# Design review: a minibinder against an Ehrlichia elongation factor Tu-like protein

The target, a putative elongation factor Tu-like protein from Ehrlichia ruminantium: MVDGRKPHINVGTIGHVDHGKTTLTAALTTVLAKRLSGEGNKSVKYDEIDKAPEEKARGITISTAHVEYETENRHYAHVDCPGHADYIKNMITGAAQMDAAILVVSATDGAMPQTREHILLAKQVGVKDIVVWMNKCDVVDDEEMLSLVEMEIRELLTKYGYPGDDIDVVKGSAVKALEEESADGVWSEKIMELMNPLEKIDLPIREKDNPFVRSIEDVMFNTPGEAQ

The starting minibinder, 73 residues long: QEKEDAYFIALIRLGLLARNPKYRKEFRRLKRILENDPEFLEFLKRKGLGDLLEYIYDAYAKLIEEEERRRNQ

The site centres on a hydrophobic patch formed by target Ile88, Ile92, Leu120 and Leu121. Binder helix 1 covers it with Phe8, Ile9 and Ile12, while binder Asp5 pairs with target Arg116 at its edge. Binder helix 4 runs past target Lys89, Thr93, Ile60 and Met220.

Every structure and binding effect described here is predicted by computation, and none is measured. Each step applies swaps to the best design so far and is compared with it. Residues belong to the binder unless marked as the target's.

## Helix 4 and the far end of helix 1

Step 1 makes p.Tyr55Ile + p.Ala59Gln, and predicted affinity is lower. On helix 4, Tyr55 spans target Arg58, Ile60, Thr93, Ile216 and Met220 and hydrogen-bonds to target Glu217, whereas Ile55 reaches only target Ile60. Gln59 bonds to the backbone of target Arg58 and Thr93, which apparently does not make up the loss in the shifted pose.

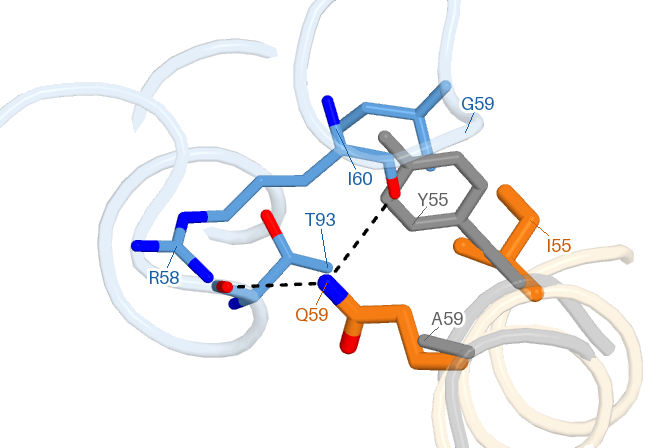
The swaps p.Tyr55Ile + p.Ala59Gln near target Arg58, Ile60 and Thr93, with old side chains gray, new ones orange and target residues blue. Here and below, any dashes link polar atoms that lie close in one sampled model; the text goes by what most predictions agree on, which may be fewer bonds.

Step 2, p.Glu2Asp + p.Arg19Ser + p.Tyr55Phe + p.Leu63Glu, leaves predicted affinity about the same. Phe55 lacks the hydroxyl that bonds to target Glu217 but still rests on target Ile60 and Thr93. Ser19 preserves the bond to the backbone of target Ile92, and Glu63 pairs with target Arg58. Gains and losses may cancel, and nothing is kept.

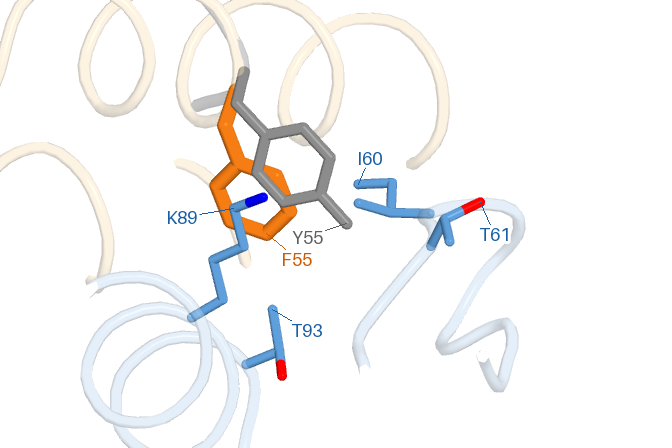
The swap p.Tyr55Phe beside target Ile60, Lys89 and Thr93.

With p.Lys62Arg + p.Ile64Val, step 3 is expected to give a weaker binder. Residue 62 leaves target Met220 for the like-charged target Arg58, and Tyr55 loses target Ile216 as the binder moves. Position 64 makes no lasting contact in either form, so the contacts do not settle which swap is responsible.

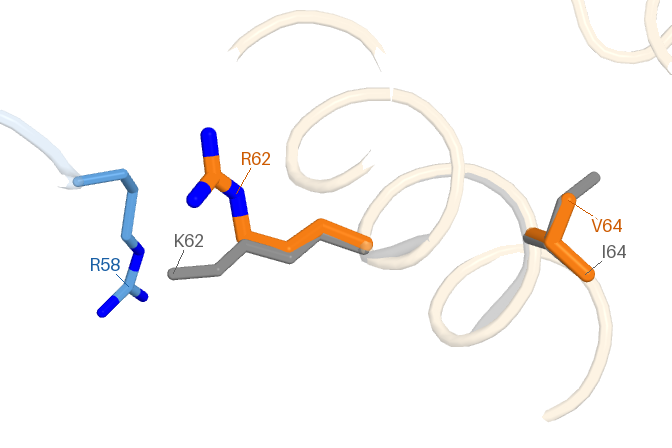
The swaps p.Lys62Arg + p.Ile64Val, with target Arg58.

Step 4 tries p.Arg13Asn + p.Lys62Arg, with essentially no change in predicted affinity. Asn13 gives a previously unengaged helix 1 position a hydrogen bond to target Gln124. Arg62 again lies against target Arg58, while Arg19 loses its bond to target Ile92. The starting design stays in place.

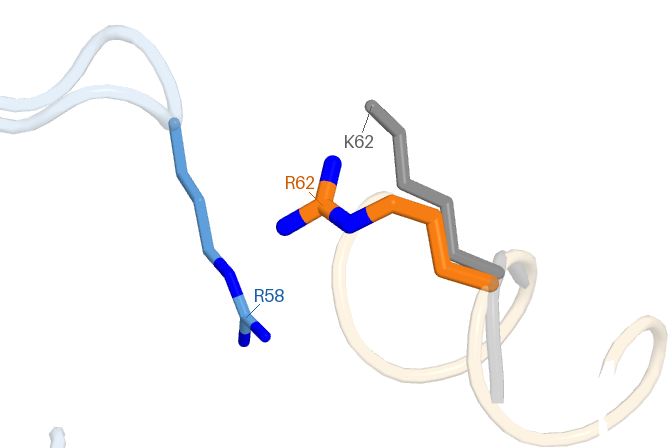
The swap p.Lys62Arg next to target Arg58.

In step 5, p.Leu16Met + p.Lys62Arg, predicted affinity is higher. Leu16 only grazes target Gln124, but the longer, flexible Met16 reaches target Phe212, and Phe8 gains target Leu120 and Leu121. Arg62 touches target Arg58 and bonds to the backbone of target Met220. Since Arg62 brings no gain in its earlier pairings, methionine is a plausible contributor, though it is not tested alone. Both swaps are carried forward.

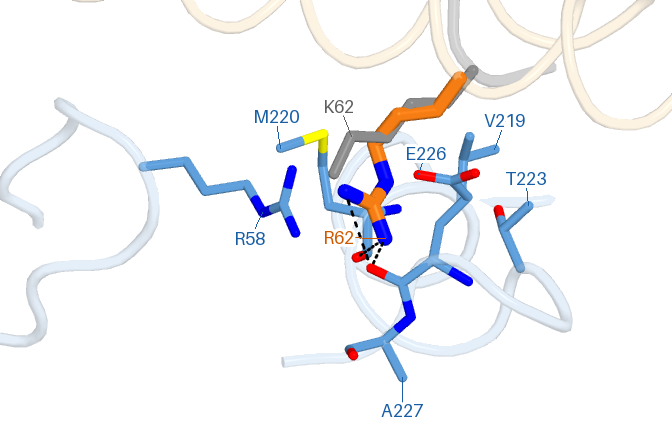
The swap p.Lys62Arg among target Arg58, Val219 and Met220.

Step 6 combines p.Tyr7Leu + p.Arg13Asn + p.Tyr55Ile + p.Ala59Gln, and the result is expected to be a stronger binder. Asn13 bonds to target Gln124, and Gln59 exchanges alanine's contact with target Met220 for target Ile60 and a bond to the backbone of target Thr93. Ile55 again covers less than tyrosine, and position 7 stays off the target. The same helix 4 pair fares poorly in step 1, so its value seems to depend on the surrounding sequence. All four swaps are kept.

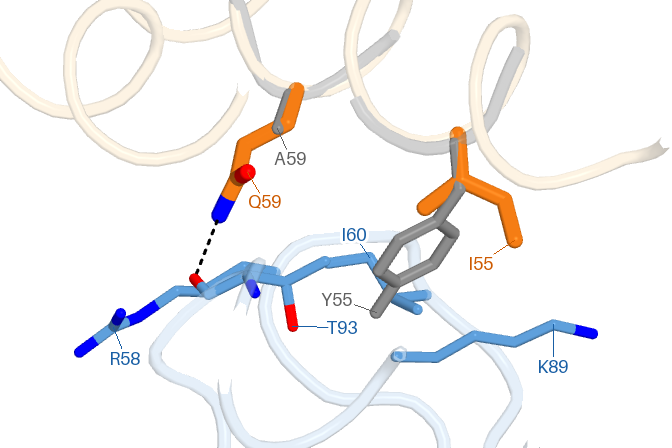
The swaps p.Tyr55Ile + p.Ala59Gln with target Arg58, Ile60, Lys89 and Thr93.

## Helix 1 over the hydrophobic patch

After p.Gln1Asp + p.Phe8Tyr in step 7, predicted affinity holds level. Asp1 forms a salt bridge with target Arg116, and Tyr8 hydrogen-bonds to target Glu117 but loses target Leu121. Ile12 also slips off target Ile92, so poorer packing may offset the polar gains. Neither swap is adopted.

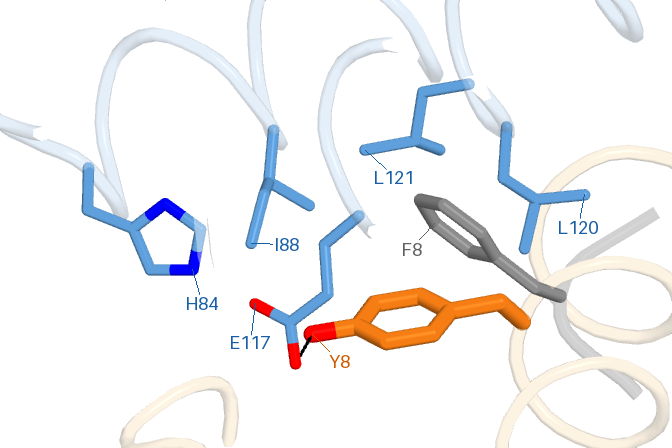
The swap p.Phe8Tyr amid target Ile88, Glu117, Leu120 and Leu121.

Step 8 makes p.Phe8Met + p.Gly15Ala + p.Met16Gln + p.Arg19Val, and predicted affinity is far lower. Met8 loses target Glu117, polar Gln16 abandons target Val125, Pro211 and Phe212, and Val19 no longer reaches target Thr93 and Gly94. Ala15, like glycine, only skims target Ile92. Several weakened contacts along one helix probably add up.

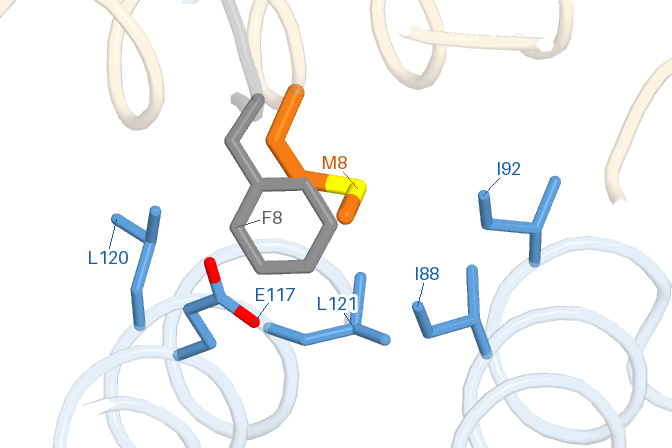
The swap p.Phe8Met facing target Ile88, Glu117, Leu120 and Leu121.

## Along helix 4

Step 9, p.Asn36Gly + p.Leu63Lys, is expected to bind about as well as the best design so far. Neither position, on helix 2 and helix 4 respectively, holds the target before or after, which fits the flat result. The pair is set aside.

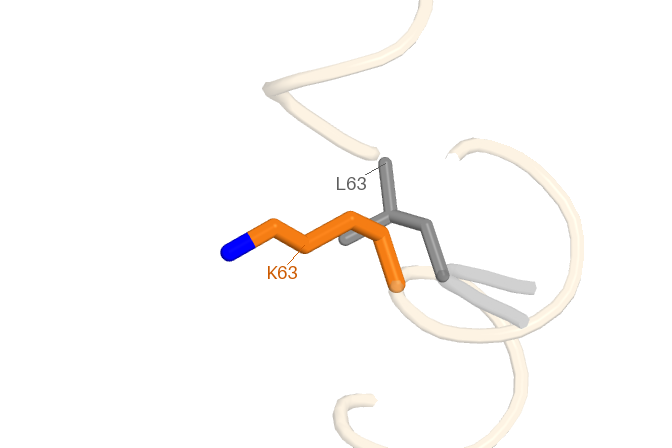
The swap p.Leu63Lys, with no target residue near enough to draw.

Step 10 pairs p.Leu49Phe + p.Leu63Lys, and predicted affinity is slightly higher. Leu49 touches target Ala85 and Ile88, while Phe49 retains only the latter. Ile56 gains target Ile92 as Leu11 loses it. Lys63 still makes no contact, suggesting that the small gain comes from repacking around the ring. Both swaps go forward.

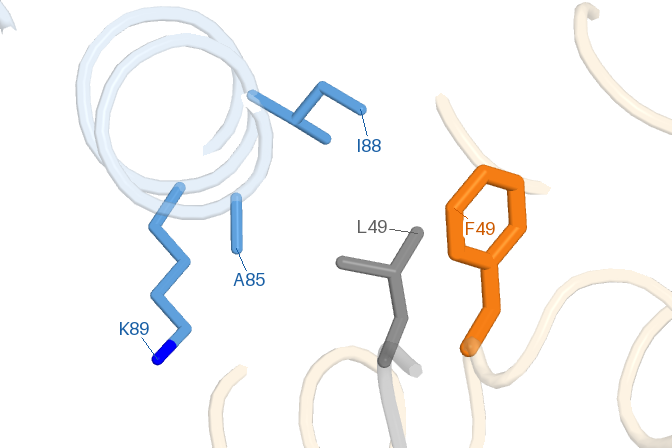
The swap p.Leu49Phe by target Ala85, Ile88 and Lys89.

With p.Glu4Asp + p.Arg29Glu + p.Ile55Tyr + p.Arg62Glu, step 11 is expected to yield a weaker binder. The shorter Asp4 loses the salt bridge to target Arg116, and Glu62 cannot donate arginine's hydrogen bond to the backbone of target Arg58. Tyr55 covers more surface, but Gln59 loses its bond to target Thr93. The lost polar links may outweigh the added packing.

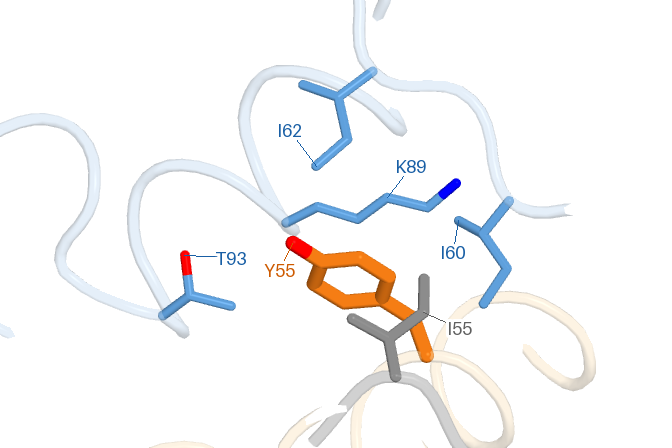
The swap p.Ile55Tyr against target Ile60, Ile62, Lys89 and Thr93.

## The surface around target Ile92

For step 12, p.Ile12Phe + p.Arg29Tyr, predicted affinity is much lower. Ile12 sits among target Ile92, Leu121 and Gln124, and Phe12 extends to target Met91 and Val125. Tyr29 newly engages target Met220 and Glu226. However, Phe8, Met16 and Phe49 lose target Glu117, Val125 and Ile88, respectively. The larger ring may be prying neighbouring contacts apart.

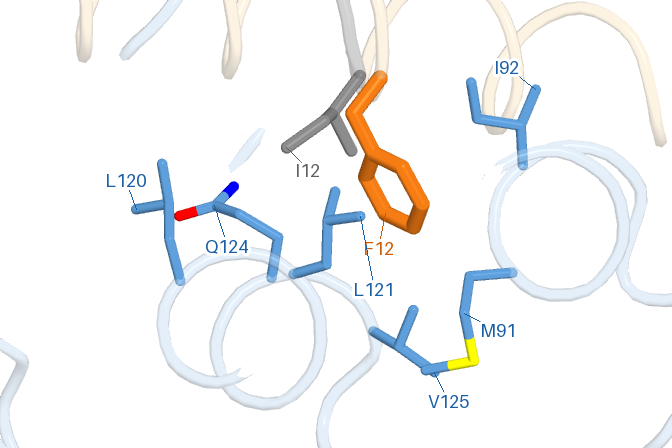
The swap p.Ile12Phe among target Met91, Ile92, Leu121, Gln124 and Val125.

Step 13 introduces p.Arg19Val + p.Ile33Leu and lowers predicted affinity. Arg19 hydrogen-bonds to the backbone of target Met91 and Ile92, which a valine side chain cannot do. In the shifted pose, Val19 meets target Pro211 and Phe212 and Leu33 meets target Glu226, apparently a poor exchange.

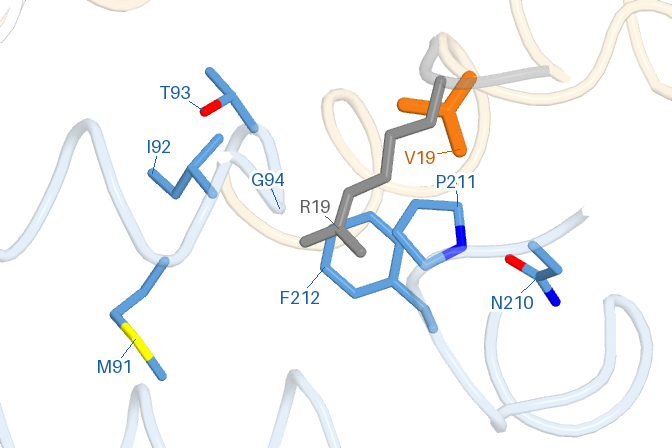
The swap p.Arg19Val near target Met91, Ile92, Pro211 and Phe212.

The step 14 design, p.Arg19Lys + p.Arg62Glu, is expected to be a weaker binder. Lys19 keeps the bond to target Ile92 but not to target Met91. Glu62 forms a salt bridge with target Arg58 in place of a bond to its backbone. Although the charges look better matched, backbone hydrogen bonding seems to matter more here.

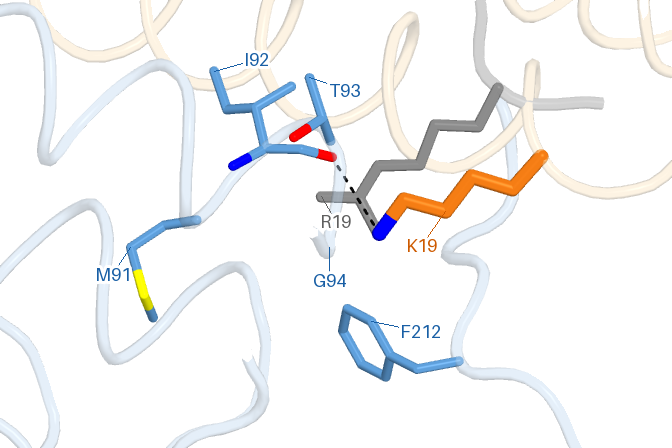
The swap p.Arg19Lys alongside target Met91, Ile92 and Thr93.

Step 15 applies p.Met16Gln + p.Arg19Ser + p.Ile55Phe + p.Arg62Phe, and predicted affinity comes out lower. Gln16 and Ser19 make only glancing contact where methionine and arginine are steadily engaged. Phe55 adds target Thr93, though Gln59 loses its bond there, and Phe62 leans on target Arg58 without a hydrogen bond. Aromatic bulk on helix 4 does not appear to compensate.

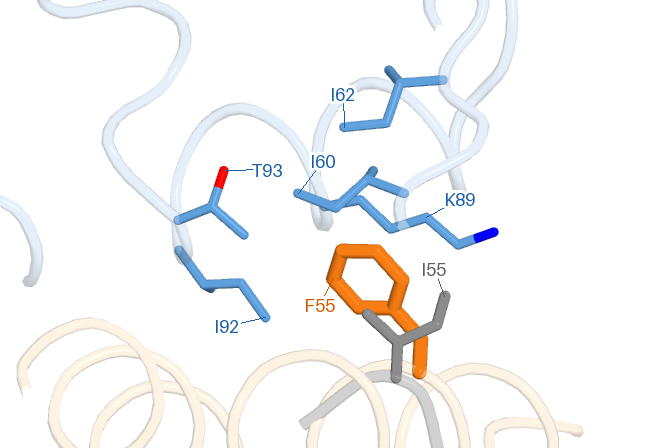
The swap p.Ile55Phe with target Ile60, Lys89, Ile92 and Thr93.

## The flank at target Ile60 and Thr93

In step 16, p.Ile55Ser + p.Gln59Val leaves predicted affinity largely unchanged. Ser55 keeps target Ile60 but loses target Lys89, and Val59 touches target Ile60 and Thr93 without glutamine's hydrogen bond. These positions seem tolerant, although new contacts elsewhere, such as Tyr23 with target Phe212, may mask a cost. The swaps are not retained.

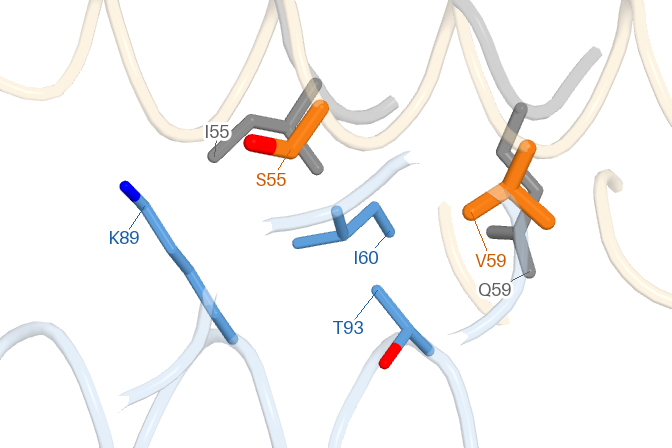
The swaps p.Ile55Ser + p.Gln59Val beside target Ile60, Lys89 and Thr93.

Step 17, p.Asn13Arg + p.Met16Leu + p.Ile55Tyr + p.Arg62Glu, is expected to give a far weaker binder. Arg13 loses the bond to target Gln124, Leu16 leaves target Val125 and Phe212 for target Met220, and Glu62 lacks the bond to target Arg58. Asp5 also loses its salt bridge as the pose changes. The broader reach of Tyr55 seems unable to offset all this.

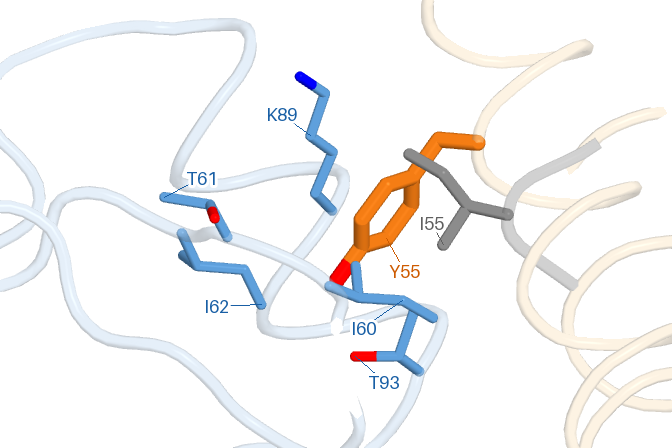
The swap p.Ile55Tyr near target Ile60, Thr61, Ile62, Lys89 and Thr93.

## The early turns of helix 1

Step 18 makes p.Ala6Tyr + p.Tyr23Arg, and predicted affinity stays about the same. Unlike alanine, Tyr6 lies along target Asp218 to Asn222, hydrogen-bonding to the backbone. Arg23 trades a bond to target Asp209 for contact with target Phe212, and Asp5 loses its salt bridge to target Arg116. The contacts do not fully explain why so much new surface brings no gain. Neither swap is kept.

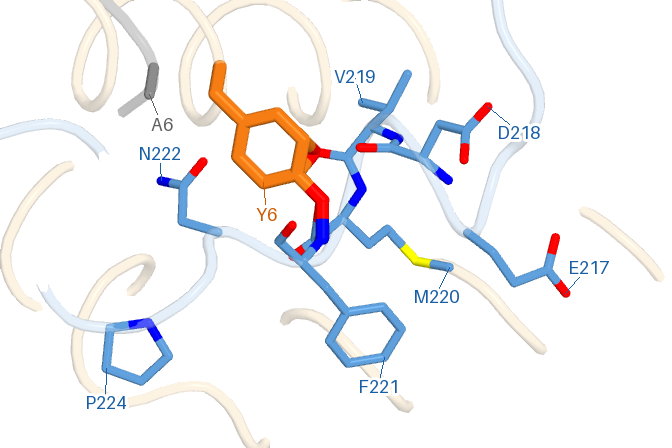
The swap p.Ala6Tyr along target Asp218, Val219, Met220, Phe221 and Asn222.

With p.Asp5Gln + p.Ile12Phe in step 19, predicted affinity is far lower. The complex cannot be modelled reliably, so the new contacts are unknown. Gln5 removes the charge that pairs with target Arg116, and Phe12 may crowd the patch at target Ile92 and Leu121, as suspected in step 12.

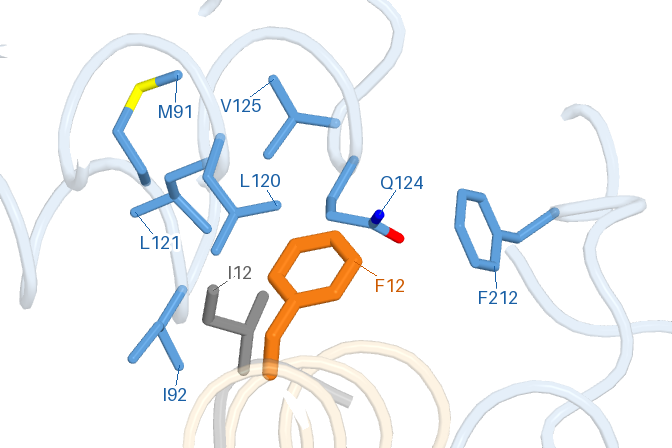
The swap p.Ile12Phe with target Ile92, Leu121, Gln124 and Val125.

## The whole interface

The best design overall comes from step 10: QEKEDALFIALINLGMLARNPKYRKEFRRLKRILENDPEFLEFLKRKGFGDLLEIIYDQYARKIEEEERRRNQ

It carries p.Tyr7Leu + p.Arg13Asn + p.Leu16Met + p.Leu49Phe + p.Tyr55Ile + p.Ala59Gln + p.Lys62Arg + p.Leu63Lys. Its predicted affinity is far higher than that of the starting design, and its interface is modelled with moderate confidence.

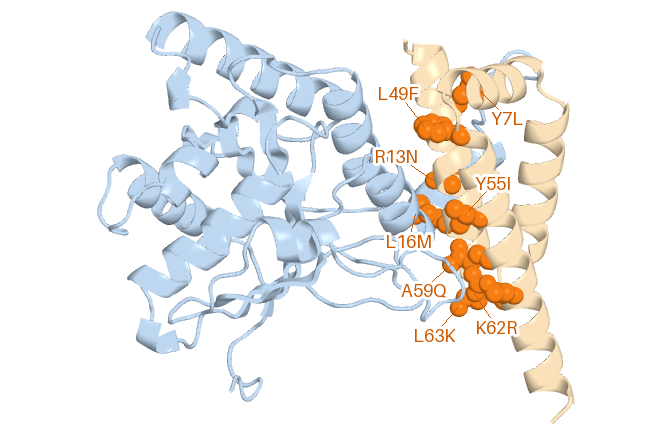
The final complex, with the target pale blue, the binder pale orange and side chains that differ from the start as orange spheres.

## What this target wants

The predictions favor a hydrophobic stripe on helix 1: Phe8 and Ile9 over target Leu120, compact Ile12 between target Ile92 and Leu121, and flexible Met16 reaching target Val125 and Phe212. Around it, they favor acidic Glu4 and Asp5 facing target Arg116, a short amide at 13 for target Gln124, and Arg19 bonding to the backbone of target Met91 and Ile92.

On helix 4, the favored design has a hydrophobic ring at 49 against target Ile88 and Arg62 bonding to the backbone of target Arg58. Positions 55 and 59 accept either isoleucine with glutamine or serine with valine.

Because the swaps come in groups, the cautions are inferences. Every design with Phe12, Gln16 or Glu62 has lower predicted affinity, as does every replacement of Arg19 once Met16 is present, although Ser19 is tolerated earlier. Extra contacts with target residues 218 to 228 bring no dependable benefit. The predictions favor preserving the fit of helix 1 and the arginines' bonds to the target backbone over adding bulk.